# Substitutions in a minibinder against a bacterial glutathione peroxidase

The surface covered by the binder was a patch of loops and short helical stretches on glutathione peroxidase from a Bacteroidota bacterium, where aromatic side chains lay among charged ones. The binder was a 93-residue miniprotein.

Target sequence, possibly one domain of the protein: MKILFIFLYLIFSINSLAQDPGEENSIYRFSVMDVQGNEFDFSCLEGEKILIVNTASKYMFTPQLNDLQELYERYKDRNFIIIAFPANDFFNREPKGNEKIAQRYYKKYKISFPIMSKISVKGDNIHPIYDFLTHKSKNGNIDAEVKWNFHKYLIDRNGYVFKSLNPGTKPFDPEIVEWIEEN

Starting binder: EDFDDFDLSDVQSVDQLASNLKDLRELVNEDPNVDKDDVREELEAFLSELTREQLKELADLAKEQGLTDIFHRLFGESPDDVVEFFLERLKKR

Modelled complex:
Amino acid sequence: MKILFIFLYLIFSINSLAQDPGEENSIYRFSVMDVQGNEFDFSCLEGEKILIVNTASKYMFTPQLNDLQELYERYKDRNFIIIAFPANDFFNREPKGNEKIAQRYYKKYKISFPIMSKISVKGDNIHPIYDFLTHKSKNGNIDAEVKWNFHKYLIDRNGYVFKSLNPGTKPFDPEIVEWIEEN
Amino acid sequence: EDFDDFDLSDVQSVDQLASNLKDLRELVNEDPNVDKDDVREELEAFLSELTREQLKELADLAKEQGLTDIFHRLFGESPDDVVEFFLERLKKR
């Protein structure tokens, strides 16, 4: 009696939960913690072009943070947003906790785009959203490991990973700016 | 004005630091927009934060793992010579 109901439930659940493969490949299924401890739901960004970037704020990285802020200010009203993930994976350049990170990014550097909680962006402790960004089996389009601080991922208006850009690609590179300006 | 927040208890092992040198080598080799002088300056800043023991161990690990070429490319020097430079600076401190 109990085994038969379990079987029927399992069969029914499989058929009912069949998902559109395109939706499983979308960043919109993710929710992460922001640097202030609030939940950030990526499905709220539907229709936006999204630049995802892993960041660090110590030593020489202030110029690229300033350029990202300028890019955001120029394009934020044109269906464009930047989402930054502070990461300490490369040479310990983001060593402090989220409270100090928020103070540095929001108050000291006057960044106005969303900053997420510090995560790991490679290796055995990679955060699920970066596991998604870096593996074609998860995102449907690209295999692209994070190479260093300021590695960039471009997400189209439907939430699909479109492109990976190496750390040396500057925020105002034509490849980024022309993409933002496309209709 | 911003003090150095570097803390040995917060630092990954020397093996993890050597792994980052491999990542840096690939970055310099594969990213045409990366300036070698900027990478050298970042590595110099990092090496200035290491202890005497970490510096000695890092040089040995870099040689064992075949990373001597990145030191030559960035500094024009061997790992031992680079480490000796930073060890001398620690003595004056």

At the start, the binder's first helix lay along target F90, F91 and W148, and its second faced target Y59, M60, F61, F91 and R93. Binder residues discussed here are all numbered below 50, and target residues above it. All structures and effects on binding came from computational prediction, not from experiment. Each round altered the incumbent, the best design up to that point.

## Round 1: L27→A + A45→Y

Binder L27, in the first helix, rested against target W148 and P167, while A45, in the second, touched Y59. The pair was predicted to weaken binding greatly and was dropped.

The variant had no reliable docked position, so its contacts could not be read. Alanine may have removed needed hydrophobic surface, or tyrosine may have crowded the target.

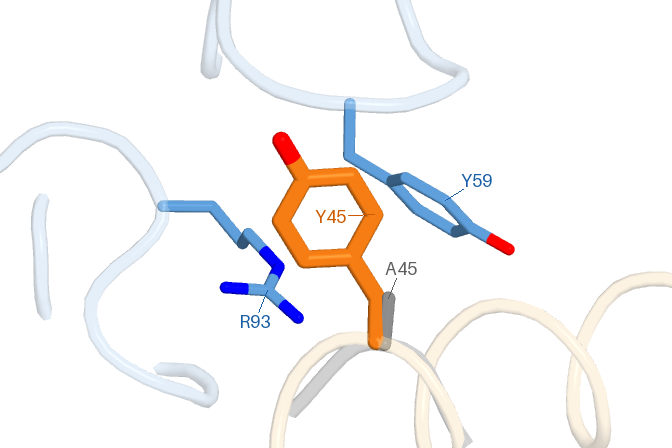
A45→Y near target Y59 and R93, overlaid on the earlier design's pose, with the old side chain gray, the new one orange and target residues blue. The close-ups each come from a single predicted structure, whose polar contacts are dashed; a bond that most other predictions lack is treated as absent in the text.

## Round 2: Q16→K

Q16, in the binder's first helix, had no consistent contact with the target. Lysine was predicted to strengthen binding greatly, and this design became the incumbent.

K16 lay against target D89, while binder E42 gave up F61 and gained a hydrogen bond to the M60 backbone. A positive charge beside the acidic D89 plausibly helped, although no salt bridge appeared.

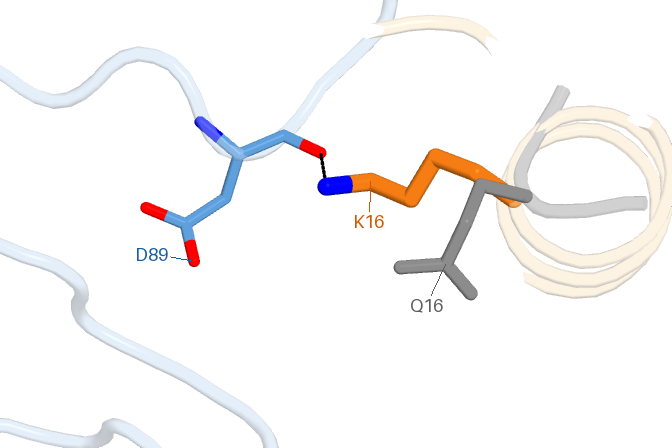
Q16→K beside target D89.

## Round 3: L17→F

The neighboring binder residue, L17, also lacked a steady partner on the target. The substitution was predicted to be neutral and was not kept.

The new ring reached target F91. Several binder residues already surrounded that side chain, so another contact may have had little to add.

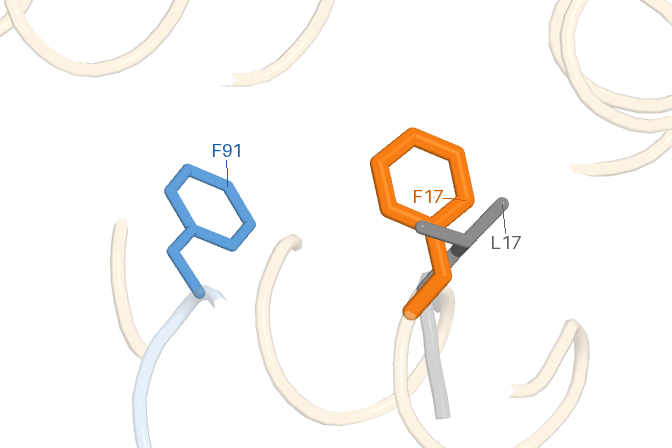
L17→F beside target F91.

## Round 4: E42→Q

E42, in the binder's second helix, touched target M60 and F91, hydrogen-bonded to the M60 backbone and formed a salt bridge with R93. Glutamine was computed to be highly unfavorable, and the incumbent stood.

Q42 traded those interactions for contact with F61 and a hydrogen bond to W148. Binder L17 and L21 reached F91 and E49 paired with K58, but E26 lost its salt bridge to K147. Glutamine is nearly the size of glutamate, so the missing charge near R93 was the likeliest cause.

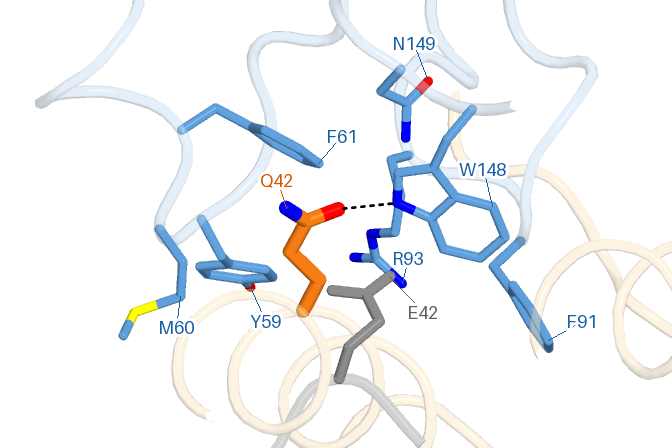
E42→Q among target M60, F61, F91, R93 and W148.

## Round 5: F3→Y

F3 sat in the binder's N-terminal loop without a lasting target contact. Tyrosine was predicted to leave binding essentially unchanged, so phenylalanine stayed.

Y3 found no stable partner either, which presumably left its added hydroxyl with nothing to contribute.

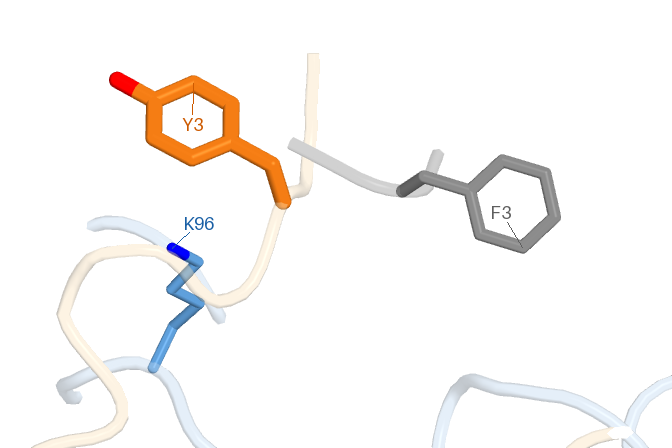
F3→Y near target K96, with the old binder overlaid on the new pose.

## Round 6: E30→Q + E49→R

Both binder glutamates formed salt bridges, E30 in the first helix with target K147 and E49 in the second with R93. Replacing them was predicted to be severely deleterious, and the variant was discarded.

Q30 held K147 by a hydrogen bond only, and binder E26 also lost its bridge to that lysine. R49 hydrogen-bonded to the F91 backbone but brought a positive charge close to R93. Lost attraction and new repulsion could both have contributed.

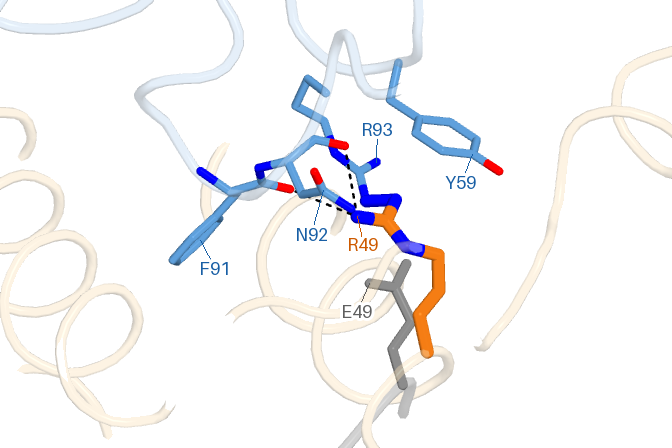
E49→R near target Y59, F91, N92 and R93.

## Round 7: F6→M + N33→R

Binder F6, in the N-terminal loop, had no regular target contact, and N33, in the loop after the first helix, touched G168. Together the substitutions were predicted to weaken binding, and neither was retained.

M6 reached P95. R33 kept G168 and added a hydrogen bond to T169 and a salt bridge to D173, while E49 paired with K58. However, binder E42 lost F91 and the M60 backbone, and A45 left Y59. Gains at the rim may have come at the second helix's expense.

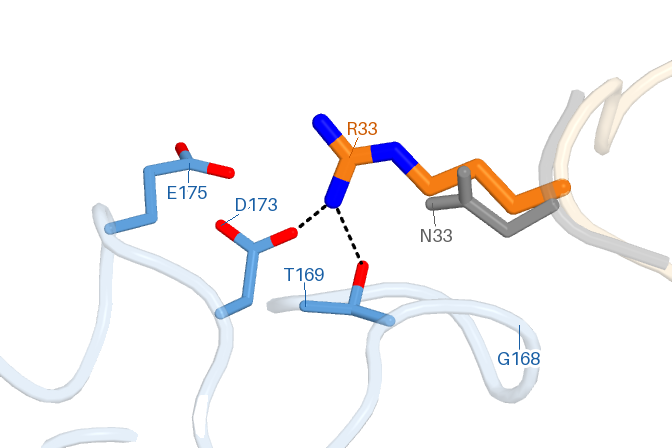
N33→R near target G168, T169, D173 and E175.

## Round 8: D5→E + K16→R

Binder D5, in the N-terminal loop, only grazed target P95 and K96, while K16 lay against D89. These charge-preserving substitutions were computed to be neutral, leaving the incumbent in place.

E5 brushed P95, R16 made faint contact with N88 and D89, and binder V34 reached F61. The result fitted the idea that charge mattered more than exact shape at position 16.

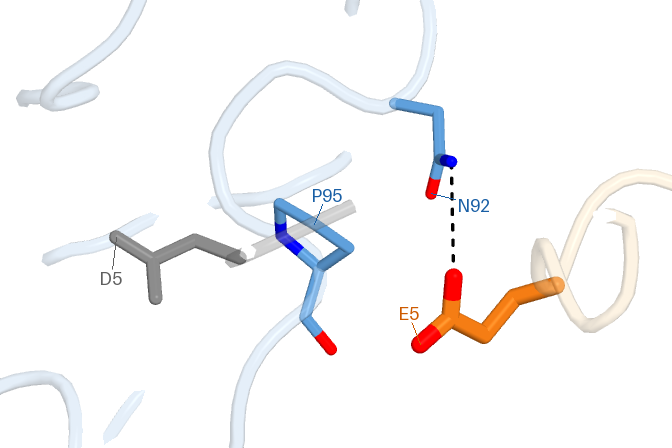
D5→E near target N92 and P95, with the old binder overlaid on the new pose.

## Round 9: D7→S + E49→D

D7, in the binder's N-terminal loop, had no steady contact, whereas E49 was paired with target R93. No appreciable change in binding was predicted, and the pair was set aside.

S7 remained unengaged, and the shorter D49 only just reached R93. That salt bridge therefore seemed dispensable, at least with a negative charge still at position 49 and E42 available to R93.

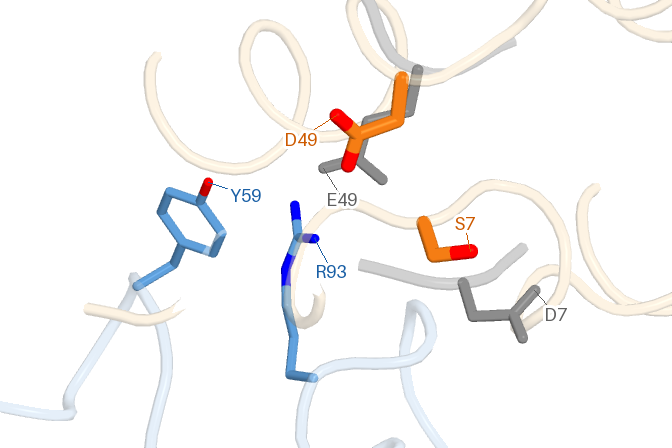
E49→D and D7→S, with target Y59 and R93.

## Round 10: A45→E + F46→V

In the binder's second helix, A45 touched target Y59 and F46 touched F91. The combination was predicted to be beneficial and became the new incumbent.

E45 lay against M60 and formed a salt bridge with R93, as E42 lost its own bridge and its bond to the M60 backbone. V46 still touched F91, binder L17 and Q12 now reached it too, and Q12 also met N92. The smaller valine may have let the binder settle around F91, or the extra acid may have suited R93. Neither substitution was tried alone.

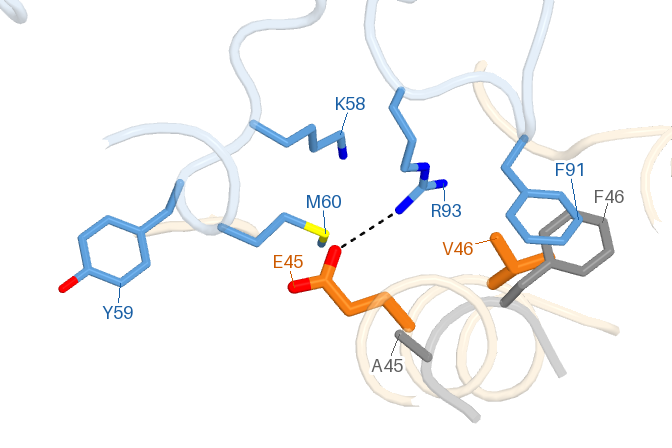
A45→E and F46→V near target Y59, M60, F91 and R93.

## Round 11: E42→F

Binder E42 now touched target M60, F61 and F91 and hydrogen-bonded to W148. Phenylalanine was computed to be unfavorable, so glutamate remained.

F42 contacted all four of those residues as well as R93, but could not keep the hydrogen bond. Binder E45 lost M60, and F3 reached K58. As in round 4, removing the acid was costly, suggesting that this partly aromatic site favored a negative charge near R93 even without a direct salt bridge.

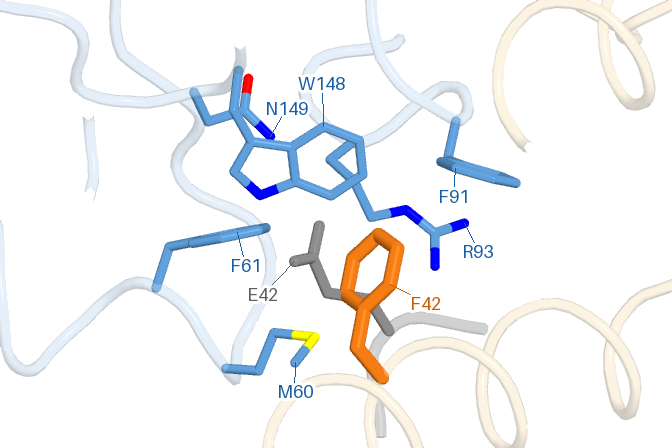
E42→F among target M60, F61, F91, R93 and W148.

## Round 12: D10→S + L24→I

The backbone of binder loop residue D10 hydrogen-bonded to target N92, and L24, in the first helix, sat against F91 and W148. This pair was predicted to be deleterious and was rejected.

S10 only skimmed N92 and P95, while I24 kept both aromatic partners. Binder Q12 lost F91, although K16 gained a hydrogen bond to N92 and N20 reached W148. A loosened loop could have been responsible, as could a β-branched isoleucine fitting the helix less well.

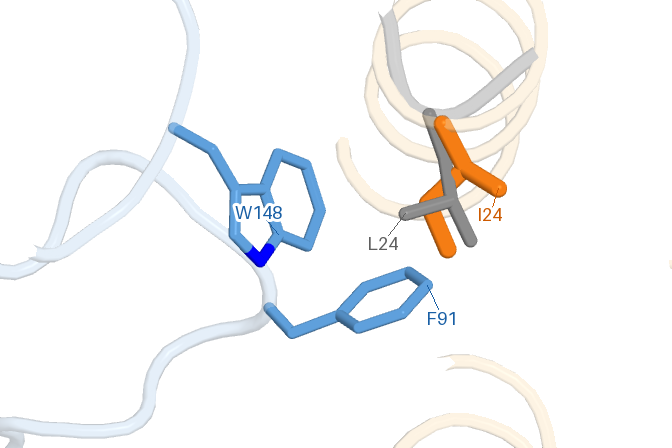
L24→I beside target F91 and W148.

## Round 13: L24→A

Binder L24, lying against target F91 and W148, was next changed alone. Alanine was predicted to be neutral, and the incumbent kept leucine.

A24 touched only W148, and binder Q12 lost F91, while K16 met D89 and E41 met M60. Bulk at position 24 was apparently unnecessary. This made lost leucine packing an unlikely explanation for round 12, without excluding a penalty specific to isoleucine.

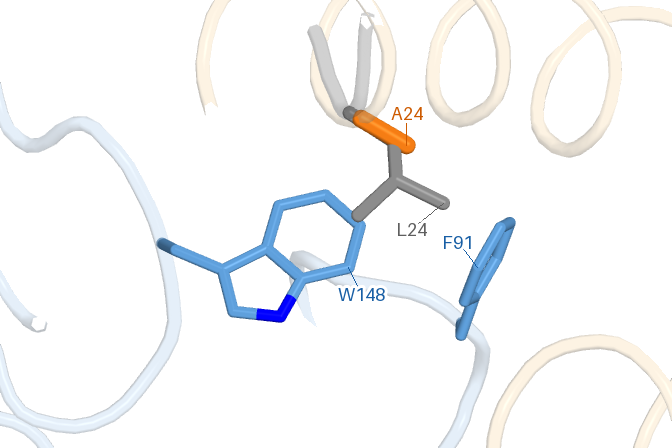
L24→A beside target F91 and W148.

## Round 14: L21→Q + L27→V

In the binder's first helix, L21 made marginal contact with target F91, and L27 rested against W148 and P167. A large weakening of binding was predicted, and both leucines stayed.

No dependable binding arrangement emerged. As in round 1, position 27 had been shortened, which hinted that its size mattered. The polar glutamine might equally have disturbed the binder's own hydrophobic packing.

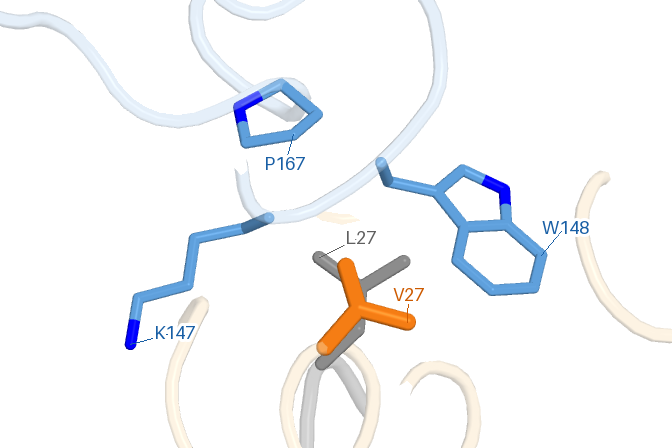
L27→V near target K147, W148 and P167.

## Round 15: L27→W

Here the binder leucine facing target W148 and P167 was the only residue replaced. Tryptophan was computed to be favorable and was carried forward in the new incumbent.

W27 kept both contacts and extended to K147, while binder D23 lost a salt bridge to K122. The broad indole probably covered more of the nonpolar surface offered by the tryptophan, the proline and the lysine's carbon chain.

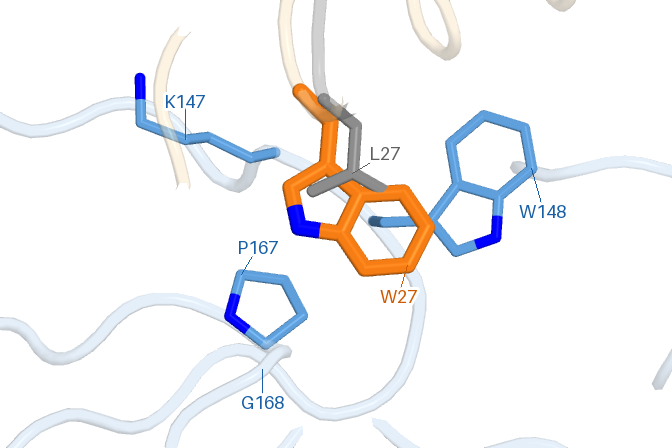
L27→W near target K147, W148, P167 and G168.

## Round 16: S13→K

S13, in the loop just before the binder's first helix, had no persistent target contact. Lysine was predicted to make little difference and was not adopted.

K13 also stayed clear of the target, though binder E45 regained a salt bridge with R93. Unlike K16, this lysine apparently had no acidic partner within reach.

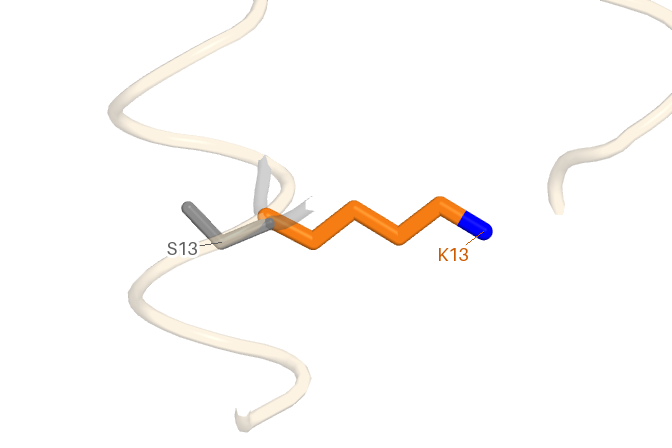
S13→K, with no target residue close enough to be drawn.

## Round 17: W27→V

Binder W27 spanned target K147, W148 and P167. Valine was predicted to weaken binding, so tryptophan was retained.

V27 touched K147 and W148 but lost P167. Elsewhere, binder N20 reached W148, L21 reached F91 and D23 recovered its bridge to K122, without making up the deficit. This single substitution supported the inference that position 27 favored a large side chain. The complex still had a defined pose, so valine may not have been the whole problem in round 14.

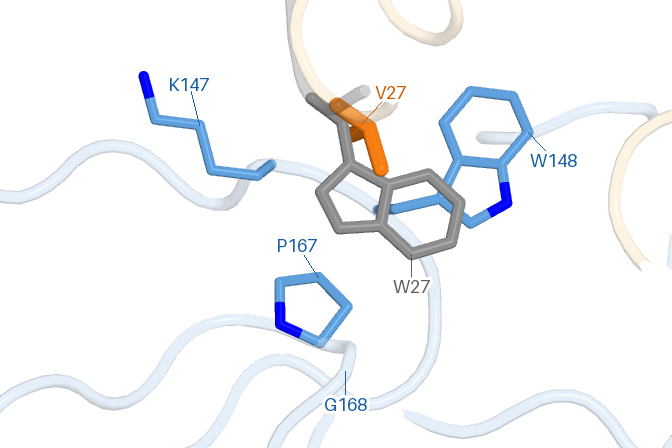
W27→V near target K147, W148, P167 and G168.

## The final design and what the target favors

The best design came from round 15 and carried Q16→K + A45→E + F46→V + L27→W. Its interface was modelled with confidence, and it was predicted to bind far more strongly than the starting binder.

Final binder: EDFDDFDLSDVQSVDKLASNLKDLREWVNEDPNVDKDDVREELEEVLSELTREQLKELADLAKEQGLTDIFHRLFGESPDDVVEFFLERLKKR

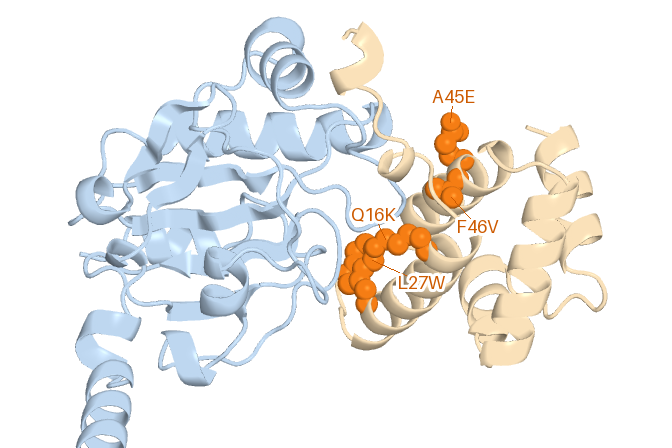
The final complex, with the target pale blue, the binder pale orange and side chains that differ from the start as orange spheres.

The modelled interface centered on target F91 and W148. Binder Q12, L17, N20, L24, E42, L43 and V46 surrounded F91, and D23, L24 and W27 met W148. Hydrogen bonds to the target backbone came from Q12, K16, N20 and D31. Of those four, only position 16 was varied, so the others' importance remained untested.

The predictions favored a large hydrophobic side chain at binder position 27, with tryptophan the best tried, and a positive one at 16, beside target D89. They favored glutamate at 42 and, as a pair, glutamate at 45 with valine at 46. They also supported keeping acids at 30 and 49, facing target K147 and R93, although those two charges were only removed together. Position 24 tolerated alanine, and substitutions at 3, 13 and 17 brought no predicted gain.

The changes to avoid, by these predictions, were shrinking position 27, removing the charge at 42 and, less certainly, placing a positive charge next to target R93 or disturbing the binder loop against N92. Extra contacts at the rim were a poor guide to predicted binding, especially when the second helix lost contacts in exchange.